# Nanobody design against a Bacteroidota anti-sigma factor antagonist

The target was an anti-sigma factor antagonist from Bacteroidota.

Target sequence: MINTEKRGRIEIVSLTESKLNALTAETFREEVTLLFSENNSRVIINLTGVDYIDSTGFGALLSLLRVAKNNYGMLKLCSPEEPVKKIFSTLHLDSIFEIYSNLDECLKSFS

Starting nanobody: QVQLQESGGGLEQAGDSLRLSCAASGLTSDDDEMGWFRQAPGKEREFVAYIISFVDFTYYTNSVKGRFTISRDNAKNTVYLQMNSLKPEDTAVYYCARARYIRLSTSAEDYDYWGQGTQVTVSS

Predicted structure:
């Protein structure tokens, strides 16, 4: 469901699917949760290529944010495509997540 | 097991305020979305509001927006519905509900645990 790349102490997650929805969200949540098995984990979800997220998908992202906070870790998002970015705005979720326009900007935020 | 108990219902006049409480027990780390639904006589159960407990994120059906406020006291594991400017059309049995996972849902089918309901009656 996901691909991971490690840069220093940061895990960068990419989706192998273009949609985060009722069919994919639970597996995505379970796989990313494992990256927070240790305290102080730093995880970026790279949304490049994701063209659809429904309410179940956003629910999964919120659950992961809770996991990150409970483990004293960090969860950040980057590179949302325009349709997804609009839905974040419409649901007022862009005030809850740290969202960066690209991976490079997101990586710089961990200073 | 998760158990939900509503309280605070009663008879009010239009324009009055009322606060409902929902005490929850048996919670796990997976139980982050709580909501209120209501059912008027002869109608389907309809969504009122939900709250995501670890962030200040709330959502309301249009007919109550600006009049009702959902809130949570995490120390008491209790969710509230503050109902201001009550109208006769707010008359219903109000149910507290909890989803096992955050779903951002206004559909009753997506909520896994339910209280027994509390009656709110608003006279003109």

All structures and changes in binding described here were computed, not measured.

## The loops around target L62 and R66

The first variant combined S29I, F54L and R103K (numbered sequentially along the chain) and was predicted to destabilize the complex severely. In the parent sequence, S29 in CDR1 made a backbone hydrogen bond to target R66, F54 in CDR2 lay against target L62, L65 and R66, and R103 in CDR3 only grazed target S55 and T56. The variant had no reliable pose, and no single edit could be blamed.

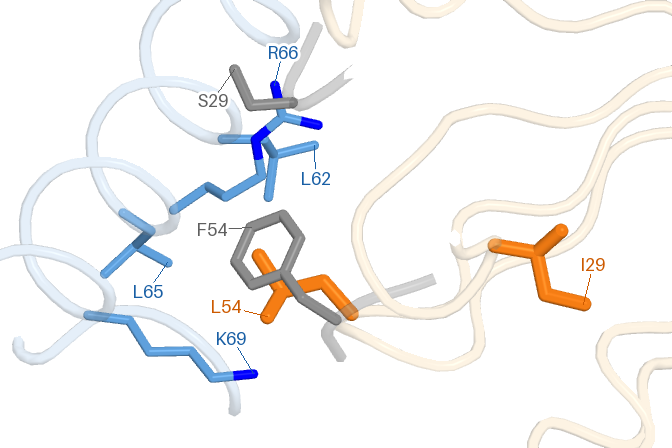
F54L and S29I near target L62, L65, R66 and K69, with old side chains in gray, new ones in orange and target residues in blue. The close-ups each come from a single predicted structure, whose polar contacts are dashed; a bond that most other predictions lack is treated as absent in the text.

D32Y, in CDR1, was predicted to destabilize the complex. The aspartate had rested against target R66 and formed a salt bridge with it. Tyrosine cannot supply that charge, which may explain the result, although the variant's position on the target was uncertain.

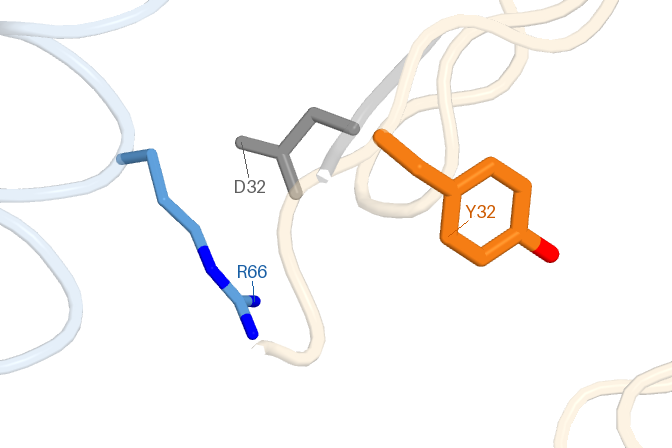
D32Y beside target R66.

I102P, in CDR3, left predicted stability about the same. Proline kept the isoleucine's contacts with target G59 and L62 and added S63. Binder D30 and D31 replaced D32 against target R66, with D30 supplying the salt bridge, while binder F54 lost target L65. The parent sequence was retained.

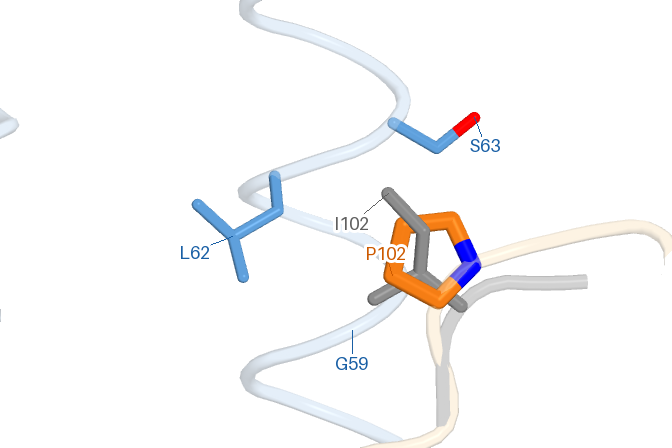
I102P with target G59, L62 and S63.

Together, S29Q, R103H and L104F were predicted to destabilize the complex greatly. Besides altering the residues next to target R66 and S55, this variant enlarged a CDR3 leucine that sat against target F58 and L62. Crowding there was possible, but no dependable pose emerged to show it.

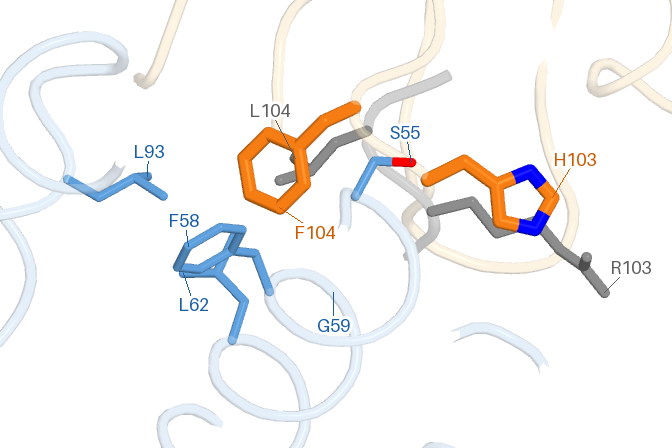
L104F and R103H near target S55, F58, G59, L62 and L93.

## CDR2 and the hydrophobic patch

A variant with V55F and Y101R was predicted to stabilize the complex and became the parent sequence. Binder V55 had reached only target I96, whereas phenylalanine also covered L62, L65 and R66, plausibly burying more nonpolar surface. In CDR3, Y101 had leaned on target R29; arginine formed a salt bridge with target E26 but brought its positive charge close to R29. Binder D32 left target R66, and binder F54 traded target L65 for K69. The two edits' contributions could not be separated.

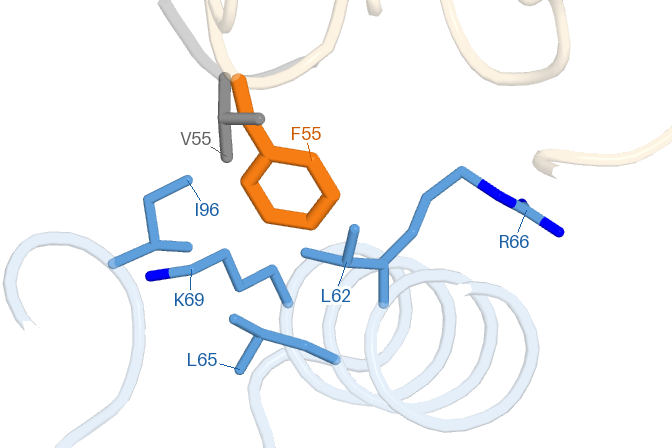
V55F with target L62, L65, R66, K69 and I96.

F57Y, in CDR2, was predicted to stabilize the complex strongly and was carried forward. The ring still lay on target L93 and I96, and the added hydroxyl formed a hydrogen bond to the backbone of target L91, probably anchoring the loop. Elsewhere, binder D31 gained a hydrogen bond to target S63 and contact with R66, and binder R103 gained a backbone hydrogen bond to target S55.

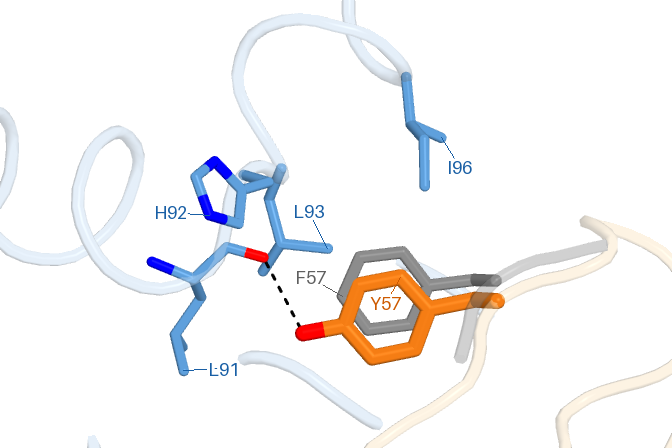
F57Y with target L91, H92, L93 and I96.

With D56G, predicted stability was essentially unchanged, and the parent sequence stayed. Neither residue at this CDR2 position made lasting contact with the target.

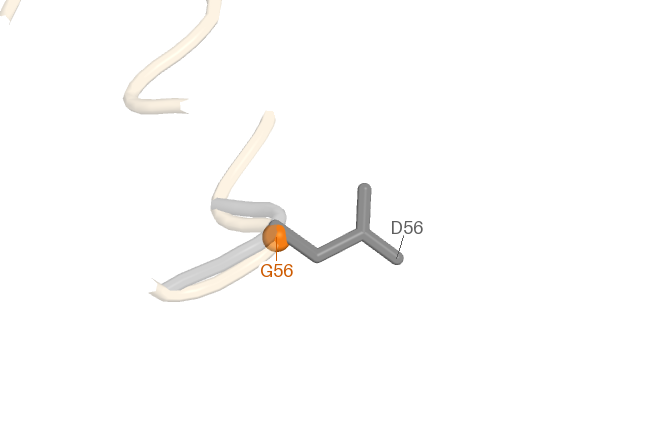
D56G, with no target residue close enough to be drawn.

## CDR3 and the neighboring loops

The combination of I102T, R103H and L104Y was predicted to destabilize the complex sharply. Binder I102 and L104 had covered target G59, L62 and F58, with R103 between them bonded to target S55. Adding hydroxyl groups over this nonpolar surface may have been costly, but the model could not place the variant with confidence.

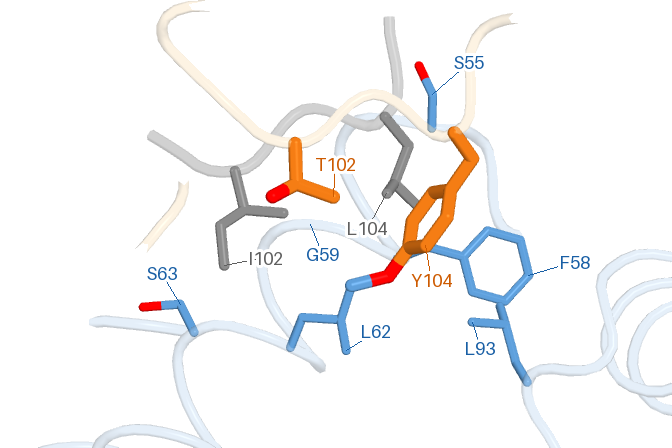
L104Y and I102T near target S55, F58, G59, L62, S63 and L93.

D30F with L104K was also predicted to destabilize the complex greatly, and gave no trustworthy pose. One edit removed an acid touching target R66, and the other put a charge where leucine had met target F58 and L62. Either mismatch could have been responsible.

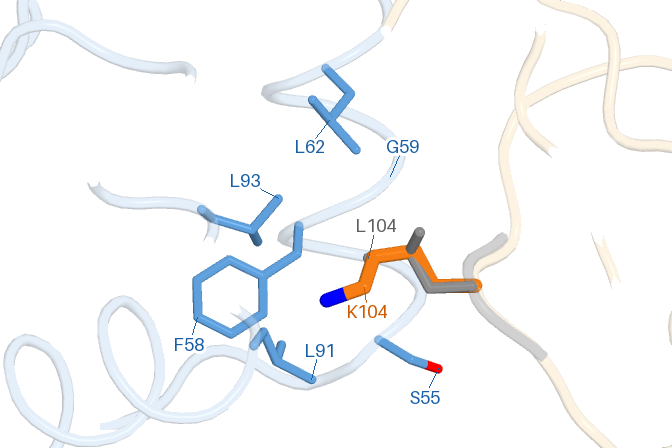
L104K, with the variant laid onto the parent's pose, near target S55, F58, G59, L62, L91 and L93.

Pairing F55A with R103H was predicted to destabilize the complex. Alanine kept target I96 but lost L62, L65 and R66, and binder F54 moved onto L62 and L65. Histidine preserved the backbone hydrogen bond to target S55, so the missing ring seemed the likelier cause, though it was not tested alone.

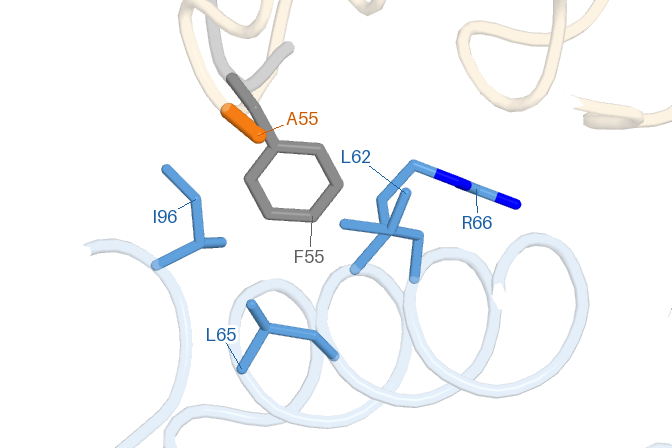
F55A with target L62, L65, R66 and I96.

R101K was predicted to destabilize the complex. Lysine kept the salt bridge to target E26 and avoided the nearby like charge of R29, but it no longer lay against that residue. Binder D31 also lost its hydrogen bond to target S63. A broad, flat side chain against R29 may have mattered more than charge alone.

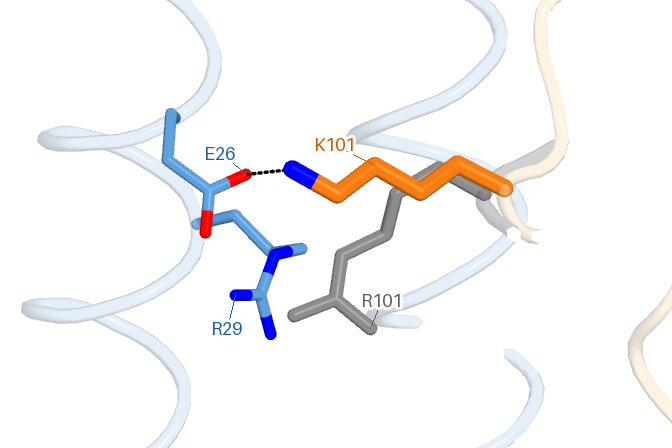
R101K with target E26 and R29.

## The aromatic residues and their surroundings

For F54W, the prediction was a large destabilization. Phenylalanine had touched target R66 and K69, while tryptophan kept only R66. The larger ring may have fitted poorly, though the contacts hardly explained the size of the effect.

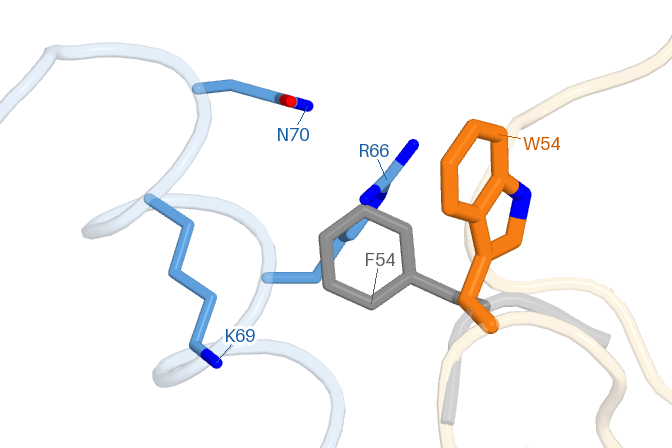
F54W with target R66, K69 and N70.

D30S, F55V and Y57R together were predicted to destabilize the complex heavily. They removed an acid beside target R66, the ring spanning target L62 to I96, and the tyrosine bonded to target L91. Arginine would also be a poor match for target L93 and I96, but without a credible pose these explanations remained inferences.

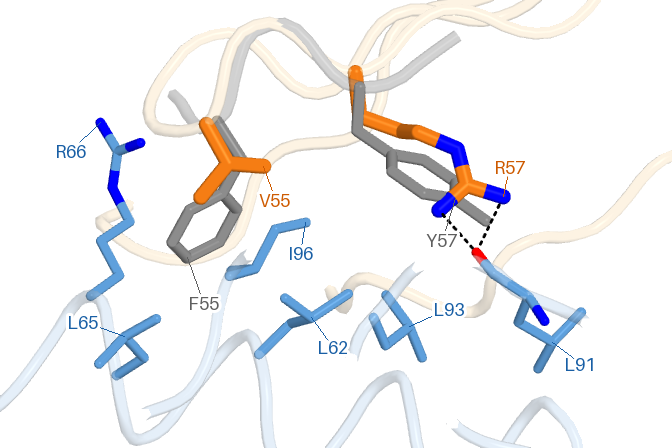
F55V and Y57R near target L62, L65, R66, L91, L93 and I96.

Combining D56G, R101Y and I102P was predicted to stabilize the complex, and this variant became the parent sequence. G56 stayed clear of the target, and P102 kept target G59 and L62. Y101 lay against target R29, giving up both the E26 salt bridge and the like-charge pairing. Binder D30 gained a salt bridge to target R66, binder F55 reached target K69, and binder Y57 settled against target L91. D56G and I102P had each been neutral in earlier parents, so the gain could have come from R101Y or from the combination.

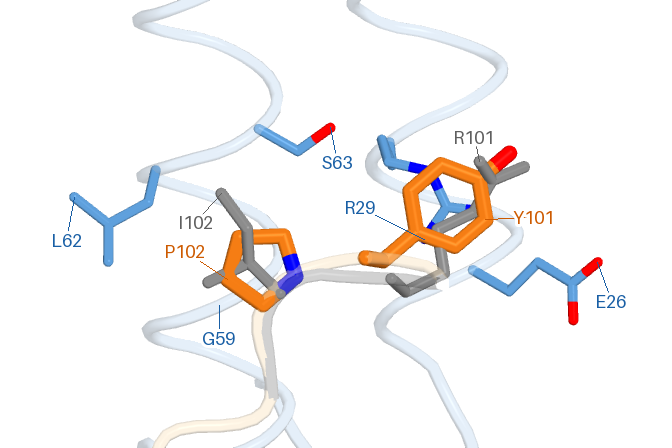
I102P and R101Y with target E26, R29, G59, L62 and S63.

D31N with Y57W was predicted to destabilize the complex markedly. Asparagine made additional contact with target S63 but could not keep the salt bridge D31 had by then formed with R66. Tryptophan touched target L62, L93 and I96 but lost L91 and its hydrogen bond. Binder F55 also came away from target R66, K69 and I96. New contacts from binder Y101 to target E26 and binder P102 to target S63 apparently did not compensate.

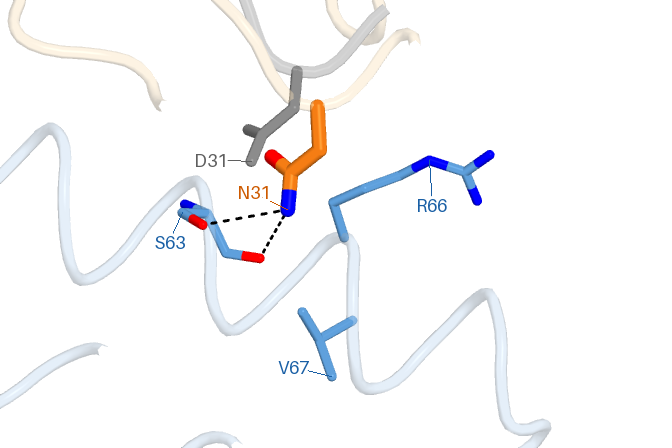
D31N with target S63, R66 and V67.

A108E made no appreciable difference to predicted stability and was not kept. Neither alanine nor glutamate at this CDR3 position engaged the target consistently.

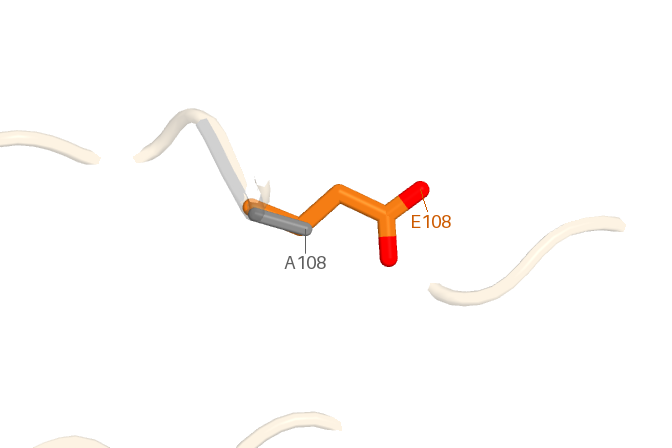
A108E, with no target residue close enough to be drawn.

Y57N was predicted to destabilize the complex. Asparagine retained target I96 but lost L93 and L91, including the backbone hydrogen bond, and binder P102 lost target G59. A polar group without the ring's reach and surface seemed insufficient.

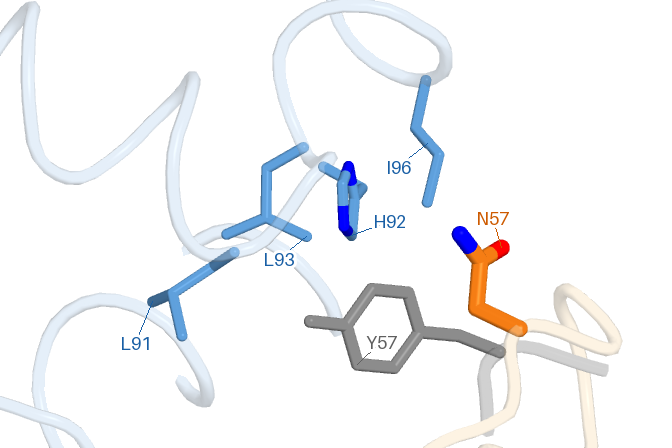
Y57N with target L91, H92, L93 and I96.

A variant carrying Y57F and R103Y was predicted to destabilize the complex substantially. Phenylalanine stayed on target L93 and I96 but lost both the contact and the hydrogen bond with L91, while Y103 kept the backbone bond to target S55. The earlier gain from F57Y alone pointed to the missing hydroxyl, although R103Y may have contributed.

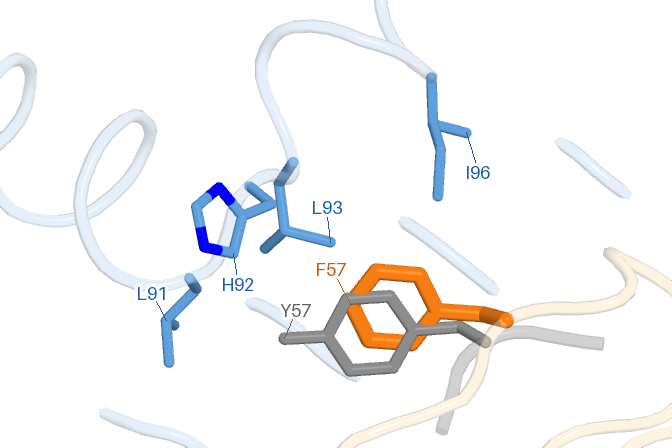
Y57F with target L91, H92, L93 and I96.

## The whole interface

The best design carried V55F, D56G, F57Y and I102P, with position 101 restored to tyrosine. Its interface was modelled with confidence, and it was predicted to form a far more stable complex than the starting nanobody.

Final sequence: QVQLQESGGGLEQAGDSLRLSCAASGLTSDDDEMGWFRQAPGKEREFVAYIISFFGYTYYTNSVKGRFTISRDNAKNTVYLQMNSLKPEDTAVYYCARARYPRLSTSAEDYDYWGQGTQVTVSS

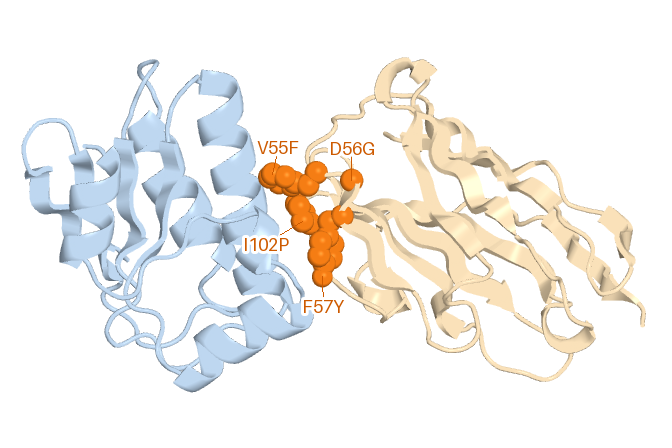
The final complex, with the target in pale blue, the binder in pale orange and side chains that differ from the start as orange spheres.

The predictions favored a binder that covered the target's nonpolar helical surface and secured it with nearby polar contacts. The clearest preference was tyrosine at binder position 57, with its ring on target L93 and I96 and its hydroxyl bonded to the L91 backbone. Phenylalanine suited position 55, where it spanned target L62, L65, R66, K69 and I96, and position 54, against R66 and K69.

In CDR3, the favored arrangement had proline or isoleucine at 102 over target G59 and L62, leucine at 104 against target F58, L62 and L93, and tyrosine at 101 against target R29. Binder R103 held target S55 through a backbone hydrogen bond. In CDR1, aspartates at 30 and 31 paired with target R66, and D31 also bonded to target S63. Positions 56 and 108 tolerated the edits tried.

The predictions argued against tryptophan at 54, lysine at 101 and replacing the tyrosine at 57. Shrinking residue 55, removing CDR1 acids near target R66 and placing bulky or charged residues at 104 also looked unfavorable, though most of that evidence came from variants with several edits.